User: How can a small binder suit a surface that mixes exposed aromatic rings with charged and polar side chains? It has to cover the rings without stranding polar groups away from water. The target is a family 2 glycosyl transferase from Thauera, possibly one domain of it.

Target sequence: MSTSTRSPSVTVVLPTHDRPRLLAEAIASVRAQSCENWNLIVVDDASEPPASIPDDPRCALIRNVRSCGGAEAKNAGAFQARGDLLAFLDDDDLYAPTYLERAVAALAEDPELDVVFMGVAWFGERSEAGQRAYEQAMGALMSTLHPFSSPGGGALAFAPAELFRGLLRTVPMAFQRPVVRRSSFERIGPYQADILLWDCDWAIRAALHAKCALVTDGLYMQRASGQGFSSKSDRQREHLLSNALMKQRLLEGNLKADDRAAVRDALVELWFGAAWSSSQGGDQLRALEYLWNSARIRLEFGQLRLLVRILARAIGLVRG

Starting minibinder: MKKETLEELLERLEDLFHYGMDLEEVVDLRDEMKKHNSDSDDAEEIRRMLRYAMDFFSSNYGY

The predicted pose of the binder on its target:
């Protein structure tokens, strides 16, 4: 049976804010793609001076007067997109030359596939830390899954419930780099901008509602920040609350019983870990709050053991 | 070479959470913990917190 020779078009959405040199590199990586059937929407999130784009008929610029952040910028670009597929590129990152070609191939070879997630490779000064963390996160996730070759062999496929449940615990960077059919994006829904971890949230919702695959090759080139991460920052509490919020919203929806149980299990683990960590950090009152959040979902013996230690540390009987 | 005891592993894990997490220390602890087949409450707690620590790095680098 003969099929159409016209390949699907891809709209690349590229949010930017105050990074003109990095933006120019990101744009150049899109213009260097082996796939030619793309258009680019740069979403200028209130840069000063305003962002500029090359004189290229495939490139367009949308400007937000007031900075709305990355999630809103990606949604704005996705809303304007007219391509068959959506792809996303941060203004400090690059696409490897075959990024779009590989994503298009995966989606073309499986018409039922909604989303292909694209593997990541860190580059730049001190990139080893990011790369190492990504490899460890991917290894941890994959050890809980049973992936199999997609049609055509260019991607890994998953049983739907299996990927969803894996992502409830951890969302490696590749699962934050989707290429998605525009109709599937509309069905899955936009990024939830009021969730700090909106990329992780979207991946989990995609896995719940859609057929997903993974291209493991590191074709999304992520720029290393050069900075380590501190486990004692206020950002850690924001990440915790964001992680809890995205799961609580899933519970508000219509979930199958096994999926609901998995989300509840993930919340029990999230709050228990936060309680344990807060207690080690000396904040016994915060530890009690988090432990209660865990226990009120499901009471476990491990929580009772931790409660005793928290109380002992709070009254000075045991060093923390 | 003699493997570390569960008590030694728990102390290292507690130090990581108290003083600041380091990916290579978390990975080393995970690998050492794999040498243990114990089903004790202490072993389960260590495994539980190692999973949480790995998720910490996924969340930070994946964001």

Advisor: Both shape and chemistry have to match. All structures and binding outcomes here are computed rather than measured. Each variant is compared with the baseline, the best design so far. Residues numbered up to 63 are the binder's, and all higher numbers refer to the target.

User: Is binding worse or better with Met49→Asn and Gly62→Thr?

Advisor: Far worse, in the prediction. Met49 lies against the target's Phe272, Gly273 and Trp276, while Gly62 only grazes Met173. The variant cannot be placed reliably, so its contacts are unknown. A short, polar asparagine probably suits that aromatic patch poorly, but either replacement could be responsible.

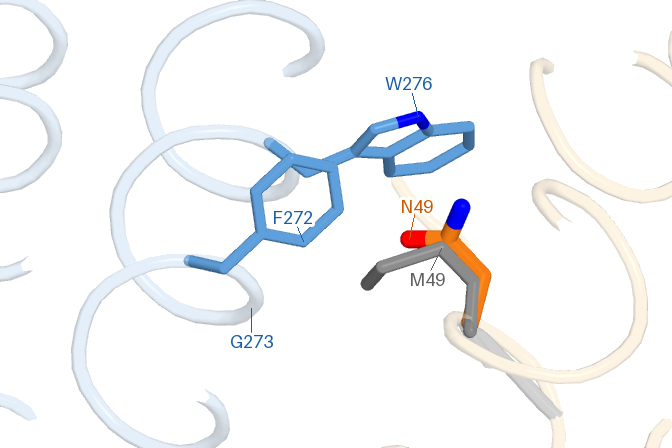
Met49→Asn overlaid on the baseline pose, with the old side chain gray, the new one orange, and target residues Phe272, Gly273 and Trp276 blue. Here and below, any dashes link polar atoms that lie close in one sampled model; the text goes by what most predictions agree on, which may be fewer bonds.

User: Describe the effect of Asp55→Gln, Ser59→Glu and Tyr61→Leu.

Advisor: Improvement, as modelled, and this becomes the baseline. In the third helix, Gln55 trades a salt bridge to Arg169 for packing on Arg169 and His239 and a hydrogen bond to Asn243. Ser59 hardly reaches the target, whereas the longer Glu59 hydrogen-bonds to His239, Asn243 and the Val171 backbone. Tyr61 only brushes Met173, but Leu61 nestles among Trp122, Ala133, Tyr134 and Phe229. Each may contribute.

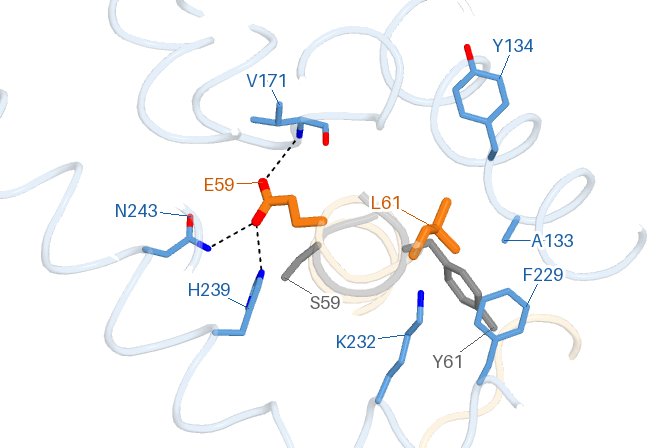
Tyr61→Leu and Ser59→Glu, with target residues including Tyr134, Val171, Phe229, His239 and Asn243.

User: If the baseline acquires Arg30→Asn, Arg48→Phe and Ser58→Tyr, which way does binding move?

Advisor: Downward, the prediction says. Asn30 keeps the hydrogen bond to Gln136. Phe48 still touches Phe272 but cannot form arginine's salt bridges to Glu269 and Glu300. Tyr58 exchanges a hydrogen bond to Thr170 for contacts with Ala137 and Gln176, and the binder shifts. Lost charge pairing and added bulk are both plausible costs.

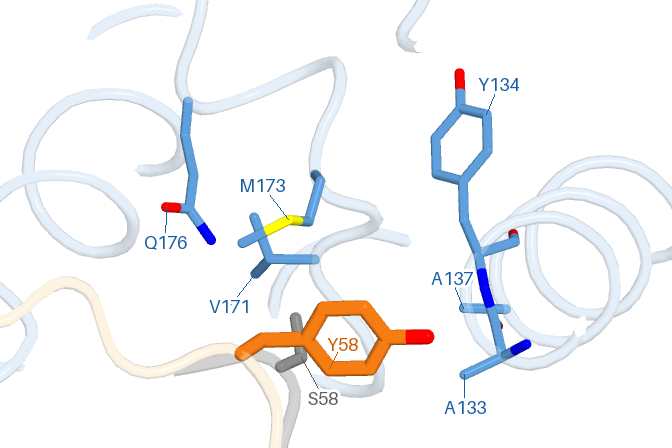
Ser58→Tyr near the target's Ala137 and Gln176, with the old binder overlaid on the new pose.

User: Worse or better with Leu10→Gln, Glu14→Asp and Phe56→Asn?

Advisor: Predicted binding is much worse. Position 10 stays marginal, but the shorter Asp14 loses Trp276 and keeps only Gln280. Phe56 rests against Arg235, Gln236 and His239, while Asn56 finds no lasting partner. Reduced reach at either position may explain it.

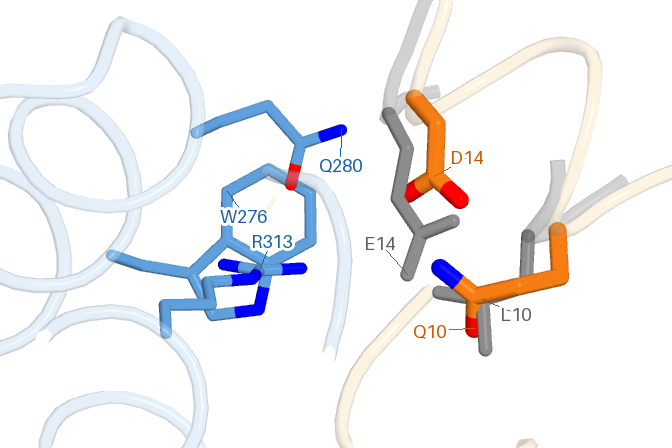
Glu14→Asp and Leu10→Gln beside the target's Trp276, Gln280 and Arg313.

User: How would you sum up Asp42→Arg with Phe56→Thr?

Advisor: A steep computed decline. Asp42 pairs with Arg305, and reversing its charge removes that bridge in a positive region of the target. Thr56 also loses the ring's packing, so the blame cannot be divided.

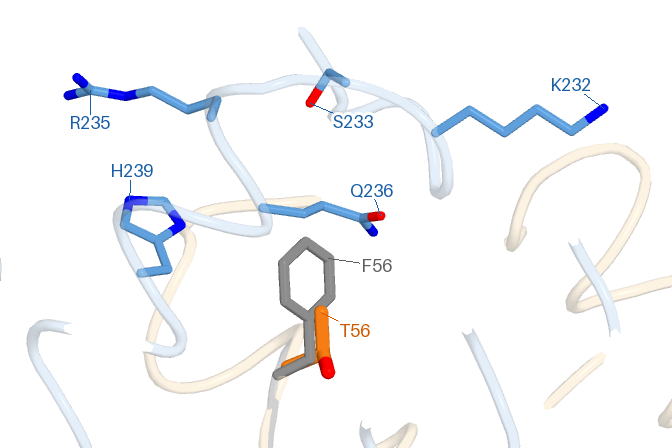
Phe56→Thr near the target's Arg235, Gln236 and His239.

User: Where would Arg30→Gln, Arg48→Met and Gln55→Leu take binding?

Advisor: Far downward, as modelled. Gln30 touches Gln136 without the hydrogen bond, Met48 packs without the salt bridges, and Leu55 cannot hydrogen-bond to Asn243. The binder also shifts. Packing alone seems a poor substitute for these polar pairings.

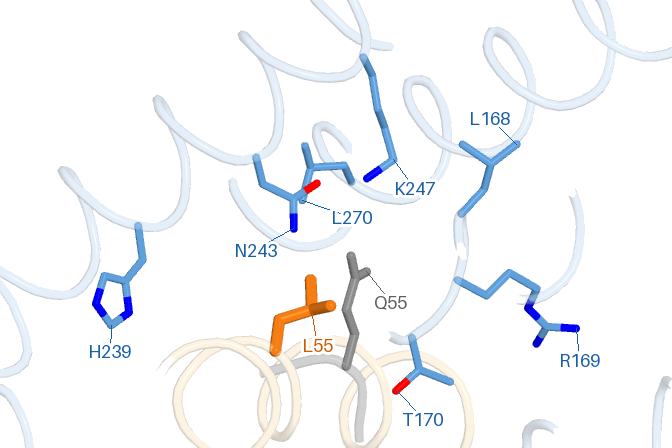
Gln55→Leu among the target's Arg169, His239, Asn243 and Leu270.

User: Is binding worse or better with Phe17→Asn and Glu45→Gln?

Advisor: It is expected to be far worse. In the first helix, Phe17 covers Trp276, Ser277 and Gln280, whereas Asn17 reaches only Gln280. Glu45 hydrogen-bonds to Trp276 and bridges to Arg305 and Arg309, but neutral Gln45 scarcely meets the target. Both replacements withdraw contact from Trp276, suggesting that this region is an anchor.

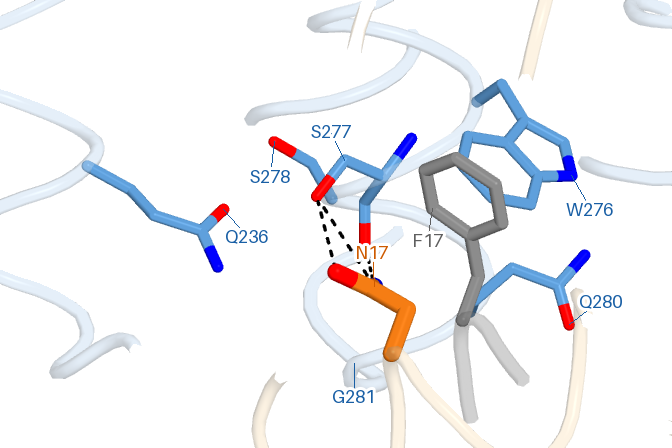
Phe17→Asn beside the target's Trp276, Ser277 and Gln280.

User: What is the short verdict on His18→Tyr, Val27→Lys and Arg48→Tyr?

Advisor: A large predicted decline. In the baseline, His18 hydrogen-bonds to the Gln280 backbone, Val27 touches Gln136, and Arg48 pairs with the glutamates. Tyrosine lacks arginine's charge, but with no trustworthy arrangement for this variant, contacts cannot settle the cause.

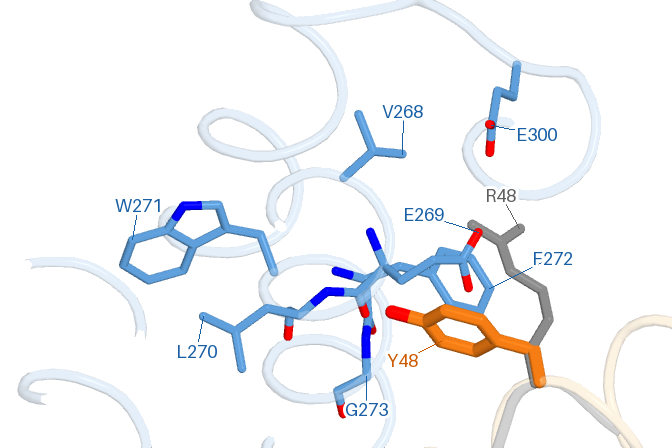
Arg48→Tyr overlaid on the baseline pose, near the target's Glu269, Phe272 and Glu300.

User: Suppose the baseline takes Phe56→Ile and Ser58→Val. Which way does binding go?

Advisor: Downward, by the computation. Ile56 loses the ring's contacts, and Val58 touches Ala137 but has no hydroxyl to offer Thr170. The hydrogen bonds from Gln55 to Asn243 and from Glu59 to Val171 also disappear, so the cost may involve the neighboring polar network.

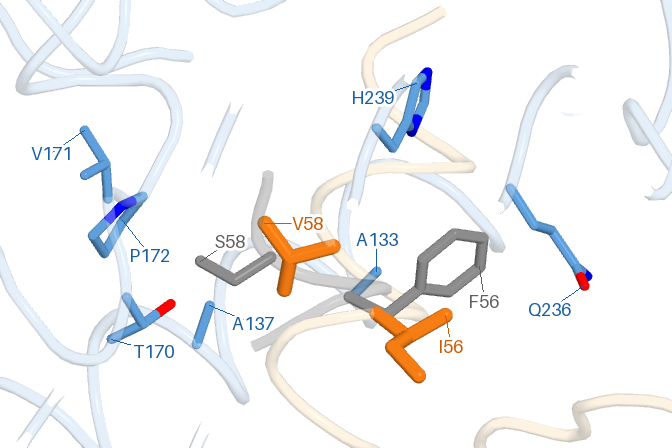
Ser58→Val and Phe56→Ile with the target's Ala137, Thr170, Gln236 and His239.

User: Worse or better with Leu6→Ile and Tyr63→Arg?

Advisor: Better, in the prediction, and both carry into the new baseline. Position 6 has no stable target contact either way. Tyr63 leans on Arg235, whereas Arg63 forms a salt bridge with Asp199, hydrogen-bonds to Gln176 and lies against Leu197. That long, positive side chain is the likelier contributor, though it is not tested alone.

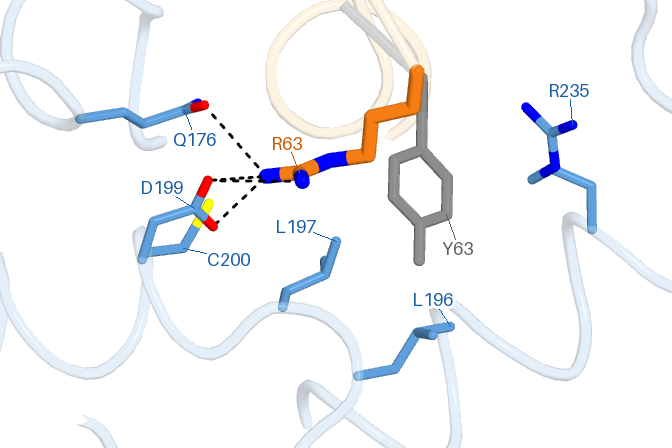
Tyr63→Arg among the target's Gln176, Leu197, Asp199 and Arg235.

User: What is the consequence of Glu4→Ile with Phe56→Ile?

Advisor: None to speak of is predicted, so the baseline stays. Position 4 remains outside the interface. Ile56 merely skims Gln236 and His239, and Met21 loses its hold on Ser231 and Gln236. The contacts do not explain why this costs so little.

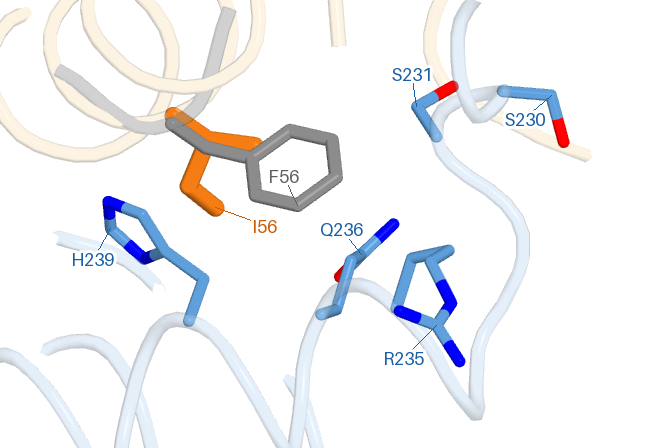
Phe56→Ile beside the target's Ser231, Arg235, Gln236 and His239.

User: Which way would binding move with Met21→His and Asn60→Leu?

Advisor: Probably nowhere; modelled binding stays about level, and neither is kept. In its loop, His21 adds hydrogen bonding to Ser231 but lacks methionine's contact with Gln236. Position 60 moves from Arg235 to Leu196, Phe229 and His239. Meanwhile Arg63 loses Gln176 and Leu197, so gains and losses may cancel.

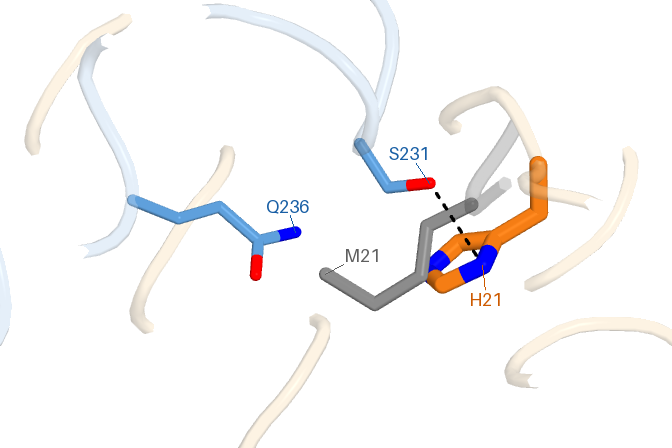
Met21→His with the target's Ser231 and Gln236.

User: Is binding worse or better with Tyr19→Gln and Phe56→Ile?

Advisor: Neither; the prediction is about the same, and the baseline stands. Position 19 has no regular partner before or after. Ile56 retains only Gln236 from the ring's contacts, while Ser58 gains a hydrogen bond to the Val171 backbone and Asn60 meets His239, perhaps compensating.

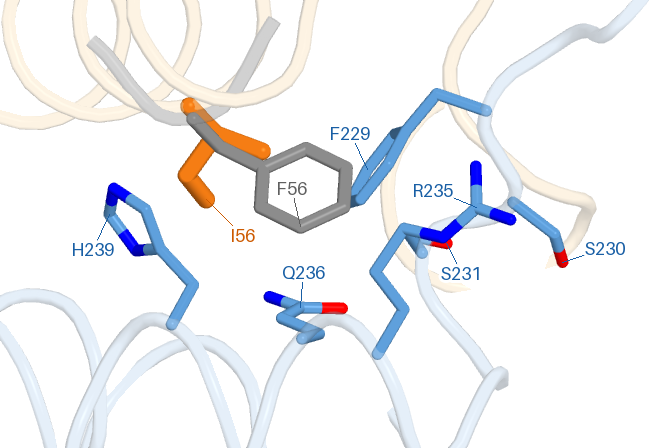
Phe56→Ile with target residues including Arg235, Gln236 and His239.

User: Briefly, what follows from Asp22→Ser and Met49→Gly?

Advisor: A sharp decline in expected binding. Position 22 goes from no lasting contact to grazing Phe229. Gly49 has no side chain to cover Phe272, Gly273 and Trp276, and glycine also tends to loosen helices. Glu14 and His18 lose contacts too. Removing methionine is the likelier cause, though it is not isolated.

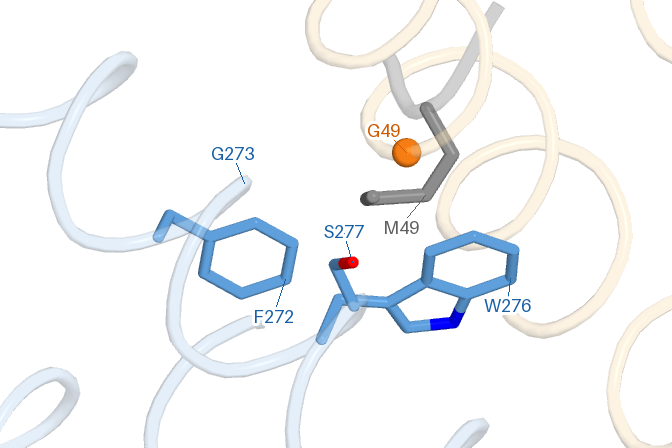
Met49→Gly against the target's Phe272, Gly273, Trp276 and Ser277.

User: If the baseline acquires His18→Glu and Phe56→Ile, where does binding go?

Advisor: It stays roughly flat in the prediction, and neither is adopted. Glu18 loses the hydrogen bond to the Gln280 backbone, and Ile56 rests on Phe229 instead of the ring's partners. Neither that bond nor the ring appears essential in this baseline.

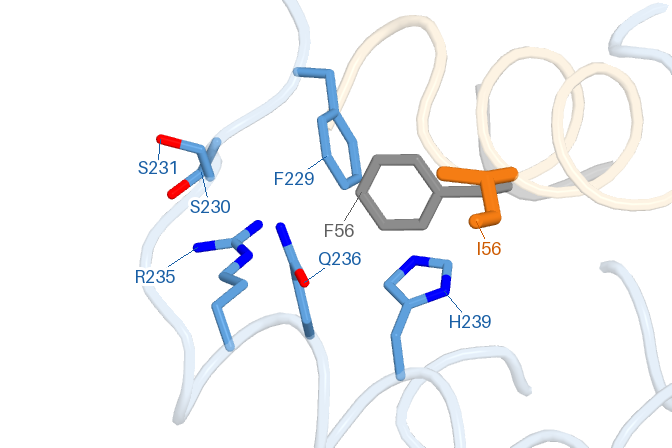
Phe56→Ile near the target's Phe229, Ser231, Gln236 and His239.

User: Which design comes out best overall?

Advisor: The one carrying Leu6→Ile, Asp55→Gln, Ser59→Glu, Tyr61→Leu and Tyr63→Arg. Its interface is confidently modelled, and its predicted binding is far better than the starting design's.

Its sequence is: MKKETIEELLERLEDLFHYGMDLEEVVDLRDEMKKHNSDSDDAEEIRRMLRYAMQFFSENLGR

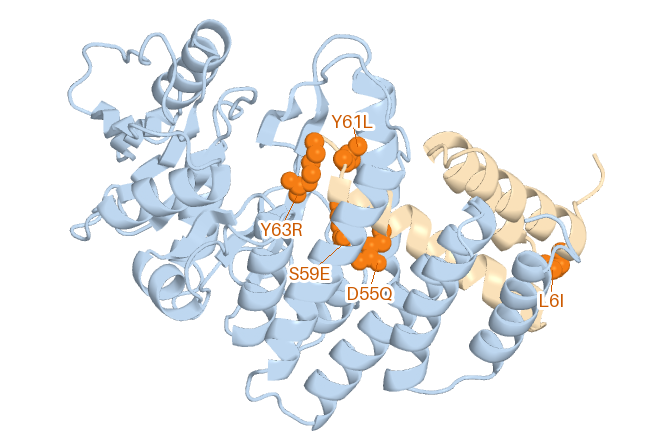
The whole final complex, with the target pale blue, the binder pale orange, and side chains that differ from the start as orange spheres.

User: What does this target want from a binder?

Advisor: The predictions favor hydrophobic cover around the target's Trp276, supplied by Phe17 and Met49, with Glu14 alongside. Around it they favor complementary charges: Asp42 and Glu45 facing the Arg305 and Arg309 region, and Arg48 facing Glu269 and Glu300. Toward the binder's end, they favor long polar side chains at 55 and 59 that reach Asn243, leucine at 61 among the aromatic rings, and arginine at 63 beside Asp199.

Position 56 tolerates isoleucine in the baseline carrying Ile6 and Arg63, so its earlier decline may reflect Val58 or the different background. Variants with small polar residues at 56, or without serine at 58, fare worse. Because the replacements come in groups, these individual preferences are inferences. Overall, the predictions argue against stripping the hydrophobic cover, neutralizing or reversing the charges at 42, 45 and 48, and trading the third helix's hydrogen bonds for packing alone.